# Refining a minibinder against a peptidase A1 domain

The binder covers an exposed strand edge, a neighbouring short helix and several loops on the peptidase A1 domain-containing protein of *Lotharella globosa*. Its first strand pairs with the target's strand through backbone hydrogen bonds, while its helix rests against the surface alongside.

Target sequence: MGVPAAAAAIFSETATSSSSFSSLLRWVDIIDVRKIMGAPVKHYVIKIQHLNINSQIIESVGFGGGGGVVGRRPLYAMIDTGSTGLYISQKLFYSLLRSSKGFKECEVTFHDNMGNKNTLYASRKDPQFLVFPIEFPWLNEEKDGHLLVLGLAFLDKLKVAFDVDGGRVGFTDPLDRKSESEQAG

Starting binder, 67 residues: EIRRIIIVDPEFLEDGKVNYKIIVIVIRENEKSISVTVRTFDVTLDADIDSDAFFELLLLLLRSVEN

The two are predicted to dock like this:
């Protein structure tokens, strides 16, 4: 009977929250990229609300600036614990390079399944934060939208749960333990 | 009815490798019972491995728990 509670106990060392296992994770439904975009394999991709790269805010409806206006297209992020840095479309990559001197930081904002705002962040202070252009042969950016790849520069501070059958990805609190000694700033 | 959850807890190491603590949870439920199998794997890999290869590793671990 306590199967969900047992699963929560496995994730939690000091779960003092009164609610169930789900209160320890921020769950986000994924999109079916094989169905929607024609991807050859399954990927854990979520819809995002905002992308802020080097203080340029890019919203899901599109962005201006770079070598062309993206228009009113959605933004998506692939959660990829096997990758290290940030991968963005070639168009966005070169557009941002033309308007700035490189990549200092990236913030991605999305809403979880409970409607709460969540943020994934990486910056040049992390040596794993490197930015690369990427092109997916199956992705039509004008039709399908923009797809980022978020690697360990964003994910190495948290636990990532892949719900294989439920079609969702979950995240823990990025700063689960904040000792006084690690707080230095 | 089956629910499969894979939890990935990565940690960069000083030598440029990544240690992954991977927890695989398989929940099987029918009208009579609920069964939960949990296995933990500790895998150290080179950083920035091929994404498809990493996904295949996760699937391999999942299959090993399902049996």

All structures here are predictions, and each change in binding is a model's assessment of them rather than a measurement. Every variant is built from and compared with the current lead, the best design so far. Target residues are labelled as such; all others belong to the binder.

## L58M

L58, in the binder's helix, rests against target F162. The methionine variant underperforms the starting design in silico. M58 still meets target F162, but I7 loses target F11 and D48 loses a hydrogen bond to target T84. Branched leucine may seat the helix better than flexible methionine.

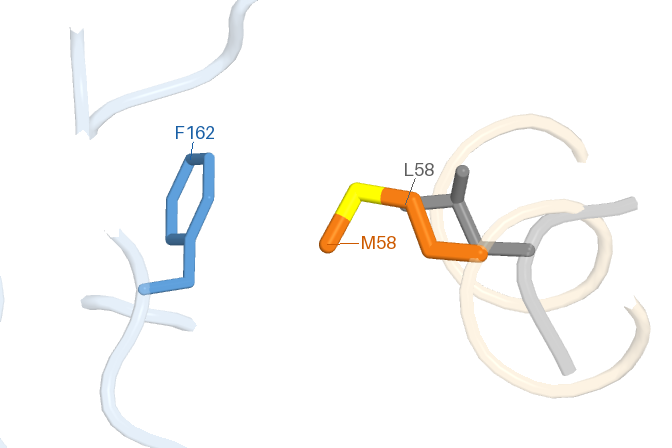
L58M beside target F162, with the old side chain gray, the new one orange and target residues blue. Only one of the repeated predictions is pictured each time, with dashes for its possible hydrogen bonds; the text follows the consensus of the predictions, so the two can differ.

## R4H, I23W and L62F

R4 pairs with the backbone of target V164 and forms a salt bridge with target D165. Helix residue L62 also touches target V164, while second-strand I23 has no steady partner. Together, the substitutions are predicted to be severely damaging. H4 trades the salt bridge for a hydrogen bond and F62 loses its contact. Either loss could outweigh the new packing of W23 against target V3 and P4.

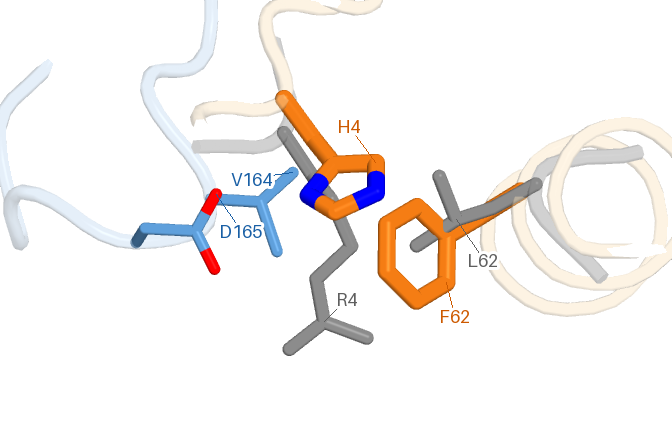
R4H and L62F with target V164 and D165.

## R3V

R3, early in the first strand, forms a salt bridge with target D163 but lies near the positive target R168. Valine is predicted to be tolerated, with no clear gain, and is not kept. It only grazes target D165. Removing an attraction and a repulsion together may roughly cancel out.

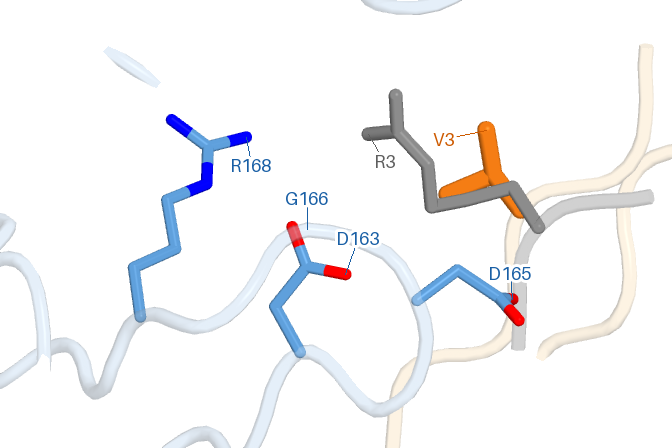
R3V among target D163, D165 and R168.

## R4W, I5Y and A47H

R4 engages target V164 and D165, I5 lies against target D163, and loop residue A47 brushes target T84. This variant underperforms badly in silico. The model cannot place it reliably, so no contacts explain the result. Two bulky aromatics on the pairing strand, one replacing a salt bridge, are plausible causes.

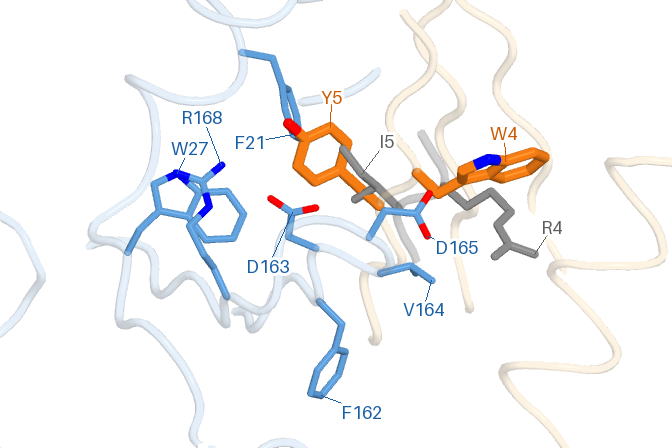
I5Y and R4W near target W27, D163, V164 and D165.

## I6Y, F12L and I49Q

I6 pairs with target F162 and touches target V164. F12 spans target T84, Q128, L152 and D156, and the loop backbone at I49 bonds to target G82. The predicted damage is large. Both backbone pairings survive, but L12 reaches only target Q128. Y6 now presses on target F162 as well, while L58 and L62 lose their contacts, suggesting that tyrosine crowds out the helix.

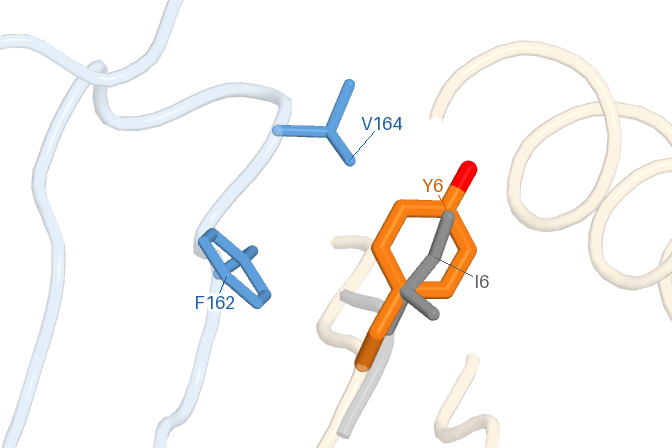
I6Y against target F162 and V164.

## I7D, Y20R and L58I

I7 touches target F11 and A161, second-strand Y20 hydrogen-bonds to the backbone of target T81, and L58 meets target F162. In silico, the variant greatly underperforms the current lead. No dependable binding mode emerges. Charges at positions 7 and 20 may be costly to remove from water.

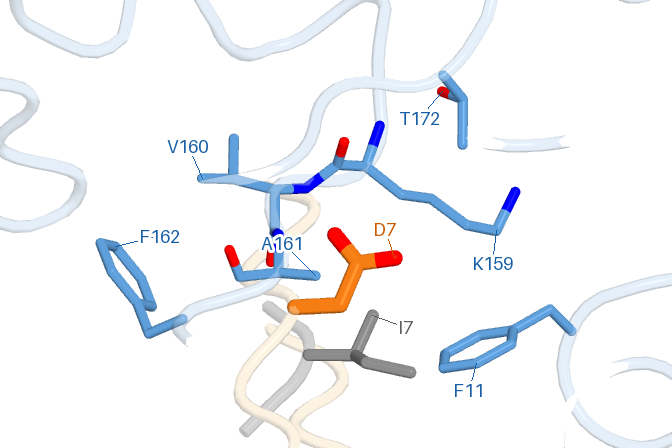
I7D, laid onto the earlier design's pose, near target F11, K159 and A161.

## R3L, I6R and I49Y

R3 pairs with the charge of target D163, I6 sits against target V164, and I49 bonds to target G82. The combination is predicted to be highly damaging, and its placement is uncertain. Since losing R3 was tolerated earlier, suspicion leans toward the charge at hydrophobic position 6 or the bulk at 49.

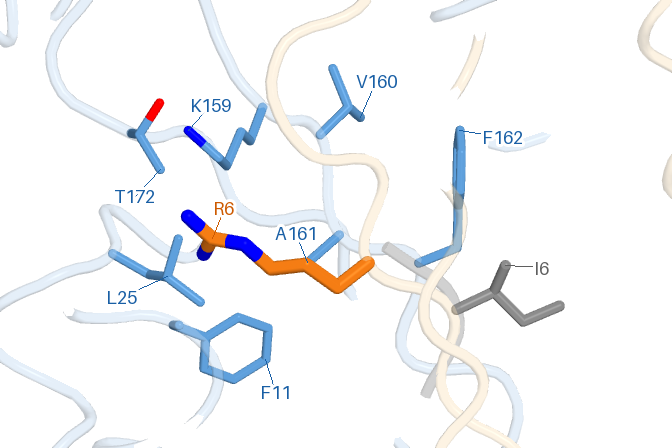
I6R, laid onto the earlier design's pose, with target V160, A161 and F162.

## I2K, P10V and A47Q

P10, in the first strand, rests on target L152; I2 and A47 merely skim target D165 and T84, respectively. These substitutions are predicted to be neutral overall, and the current lead stands. V10 touches target L152 and D156, and Q47 hydrogen-bonds to target T84. Lost packing at I7 and F12 may offset these gains.

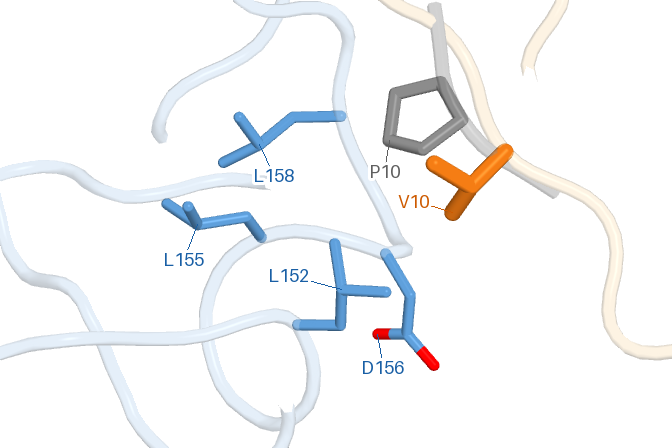
P10V beside target L152, L155 and D156.

## N30S, F54L and F55W

In the helix, F54 covers target T81 and G82, and F55 meets target Y44. Loop residue N30 has no lasting contact. The variant outperforms the starting design in silico and becomes the current lead, carrying all three substitutions forward.

W55 reaches both target Y44 and F162, while the smaller L54 retains target T81. Nearby, S51 settles against target G82, and A47 replaces D48 in bonding to target T84. Tryptophan's broad ring bridging two aromatics is an attractive explanation, although no substitution is tested alone.

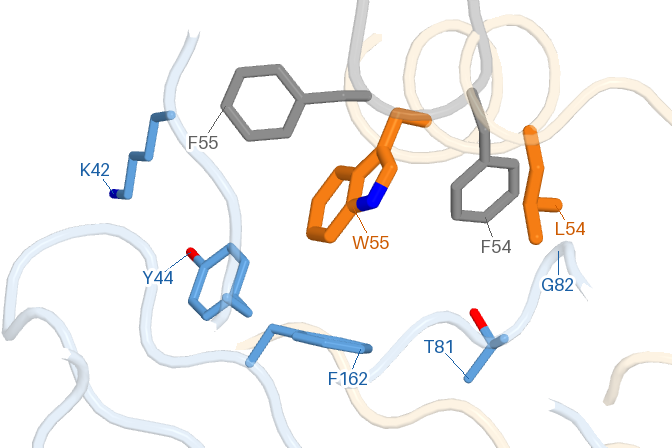
F55W and F54L with target Y44, T81, G82 and F162.

## S51K

Helix residue S51 hydrogen-bonds to target D80 and S83 and touches target G82. Lysine is predicted to be damaging. It lies against target D80 without forming a salt bridge, and serine's hydrogen bonds disappear, as does the R3 salt bridge. A small hydroxyl apparently fits this loop better than a long side chain, even one of complementary charge.

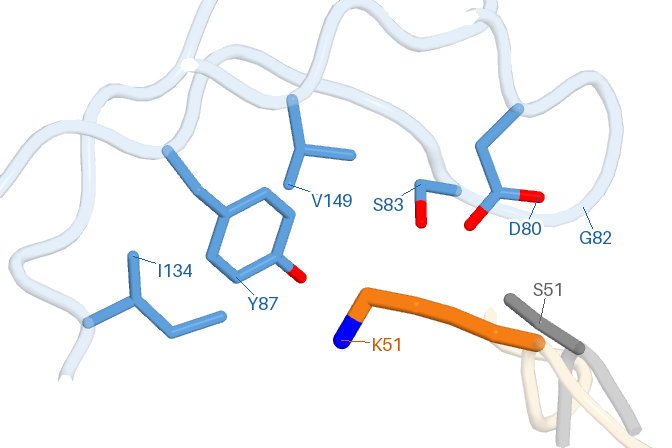
S51K near target D80, G82 and S83.

## F12Q, Y20N and I23W

F12 contacts target T84, Q128 and L152, Y20 bonds to target T81, and I23 grazes target A7. The variant underperforms by a wide margin in silico. Q12 hydrogen-bonds to target Q128 but gives up the other partners, N20 hardly reaches target T81, and W23 meets target K159. Losing the reach of two aromatic rings probably costs more than the new contacts return.

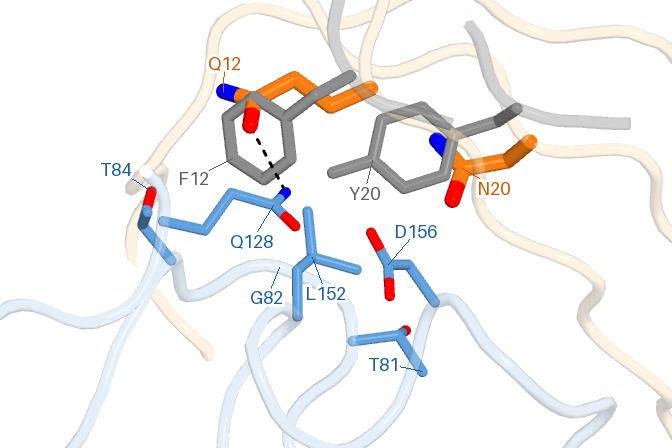
F12Q and Y20N with target T81, T84, Q128 and L152.

## V18L, I27T and L62D

In the second strand, V18 touches target L152 and I27 has no stable partner; in the helix, L62 meets target V164. Heavy damage is predicted, with no trustworthy arrangement of the complex. Crowding at position 18 or a carboxylate facing the target's valine could be responsible.

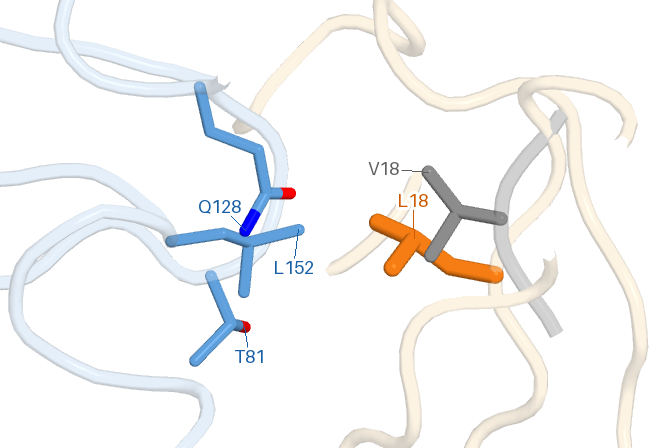
V18L near target T81, Q128 and L152.

## I5F, Y20H and I34L

I5 lies against target D163, Y20 bonds to target T81, and third-strand I34 makes no consistent contact. This variant underperforms the current lead in silico. F5 adds target A7 and W27, and L34 finds target A6, but H20 loses the hydrogen bond. Extra packing does not ensure improvement: histidine may simply be too short to replace tyrosine.

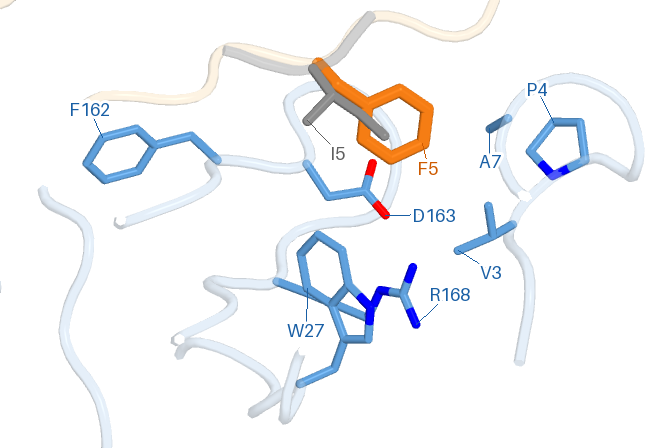
I5F among target A7, W27 and D163.

## P10N

P10 sits against target L152. This single substitution is predicted to be severely damaging. N10 keeps that contact and even adds a hydrogen bond to the backbone of target L155, so the contacts do not explain the loss. Because valine was tolerated here alongside other substitutions, nonpolar character may matter more than proline's rigidity.

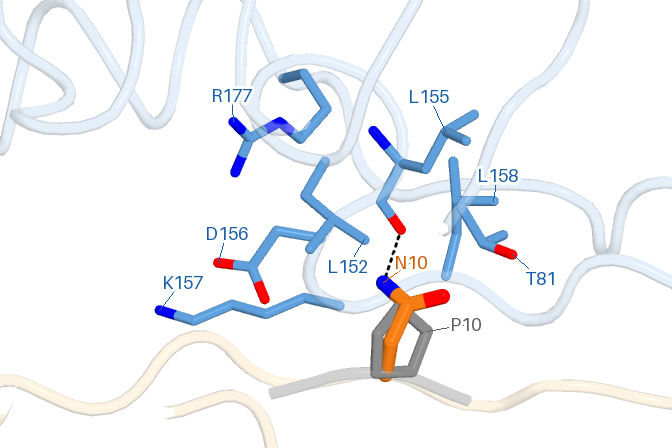
P10N beside target L152 and L155.

## I7L, Y20T and L62I

I7 contacts target F11 and A161, Y20 bonds to target T81, and L62 touches target V164. The variant underperforms sharply in silico and cannot be positioned with confidence. Threonine probably cannot span tyrosine's distance to the target, though altered branching at 7 and 62 may also contribute.

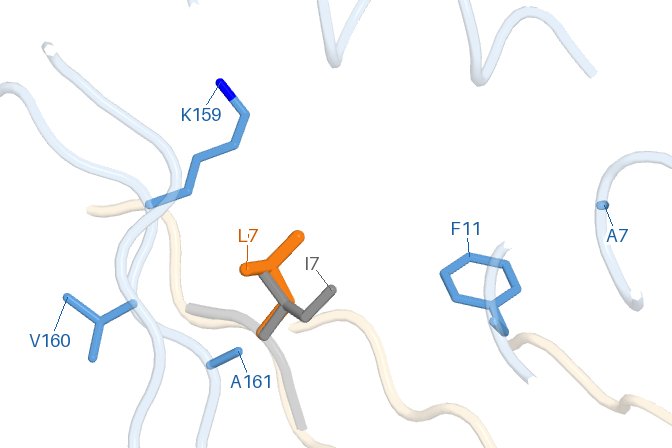
I7L near target F11 and A161.

## D9E

D9, in the first strand, lies against target K159 and forms salt bridges with target K159 and R177. Glutamate is predicted to be advantageous, and this variant becomes the current lead.

The salt bridges disappear, and E9 instead lies along target K157, L158 and K159. Its neighbours also engage: P10 pairs with the backbone of target K157, E11 touches that same residue, and the backbone of F12 bonds to target D156. One extra methylene seems to let the strand pairing extend, outweighing the lost salt bridges and a lost bond between A47 and target T84.

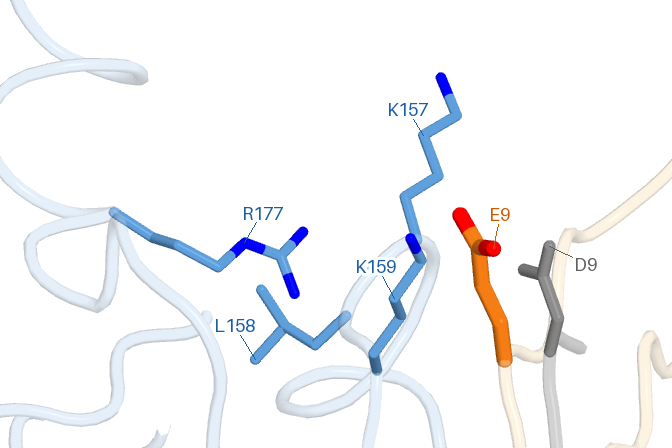
D9E with target K157, L158, K159 and R177.

## I7E, E9K and Y20H

I7 touches target A161, E9 follows target K157 through K159, and Y20 bonds to target T81. The set is predicted to be strongly damaging. The binder shifts, and although E7 gains a salt bridge with target K159, K9 loses target L158 and both H20 and S51 lose hydrogen bonds. Placing lysine beside two target lysines may add repulsion to these losses.

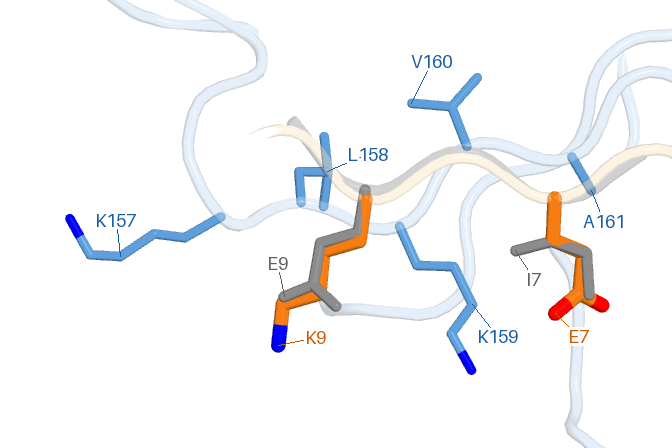
I7E and E9K near target K157, K159 and A161, with the old binder laid onto the new pose.

## I5P, E9A and E11Y

Along the first strand, I5 meets target D163, E9 contacts target K157 through K159, and E11 touches target K157. The variant greatly underperforms in silico, leaving no reliable structure to inspect. Proline lacks an amide hydrogen and may distort the middle of the paired strand, while alanine would remove most of glutamate's reach.

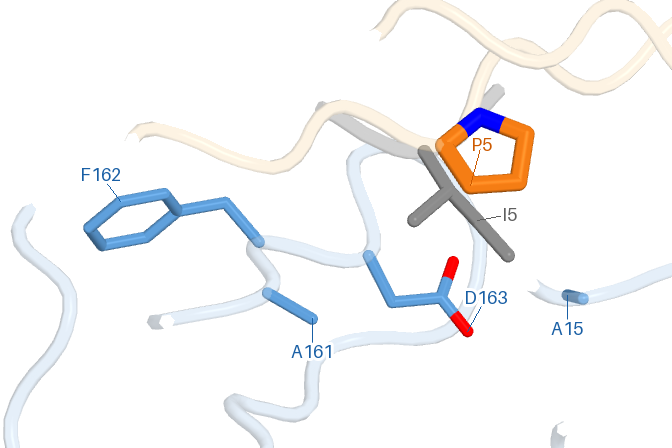
I5P, laid onto the earlier design's pose, beside target F162 and D163.

## The final design: D9E, N30S, F54L and F55W

The best design overall carries these four substitutions. It far outperforms the starting binder in silico, and its interface is predicted with confidence.

Final sequence: EIRRIIIVEPEFLEDGKVNYKIIVIVIRESEKSISVTVRTFDVTLDADIDSDALWELLLLLLRSVEN

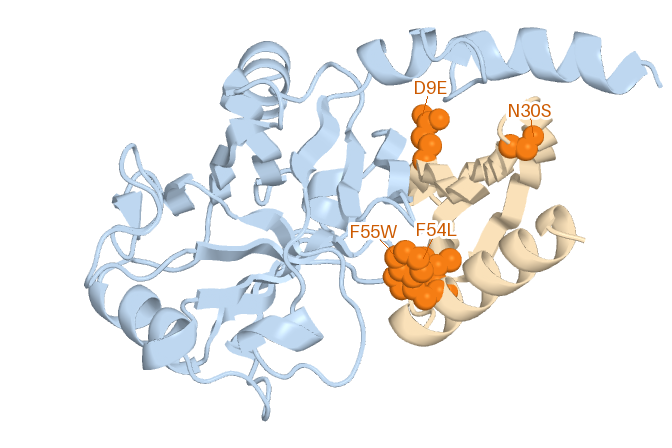
The final complex, with the target pale blue, the binder pale orange and the side chains that differ from the start as orange spheres.

## What this target wants from a binder

The predictions favor a well-paired first strand. The backbones of R4, I6, V8 and P10 bond to target V164, F162, V160 and K157, respectively. The preferred side chains are arginine at 4 for target D165, branched hydrophobics at 5 through 8, glutamate at 9, and a compact nonpolar residue at 10. Position 3 can do without its charge.

Beside the strand, the favored design keeps phenylalanine at 12, valine at 18 against target L152, and tyrosine at 20 to reach the backbone of target T81. Its helix offers serine at 51 to target D80, leucine at 54 and 58, and tryptophan at 55 across target Y44 and F162. The preferences at 9, 10, 51 and 58 rest on single substitutions; the others are inferred from contacts and combined changes.

The predictions argue against asparagine at 10, lysine at 51 and methionine at 58. Less directly, they disfavor proline at 5, bulk or charge at 6, acidic residues at 7, positive charge at 9, and any of the tested replacements for F12 or Y20.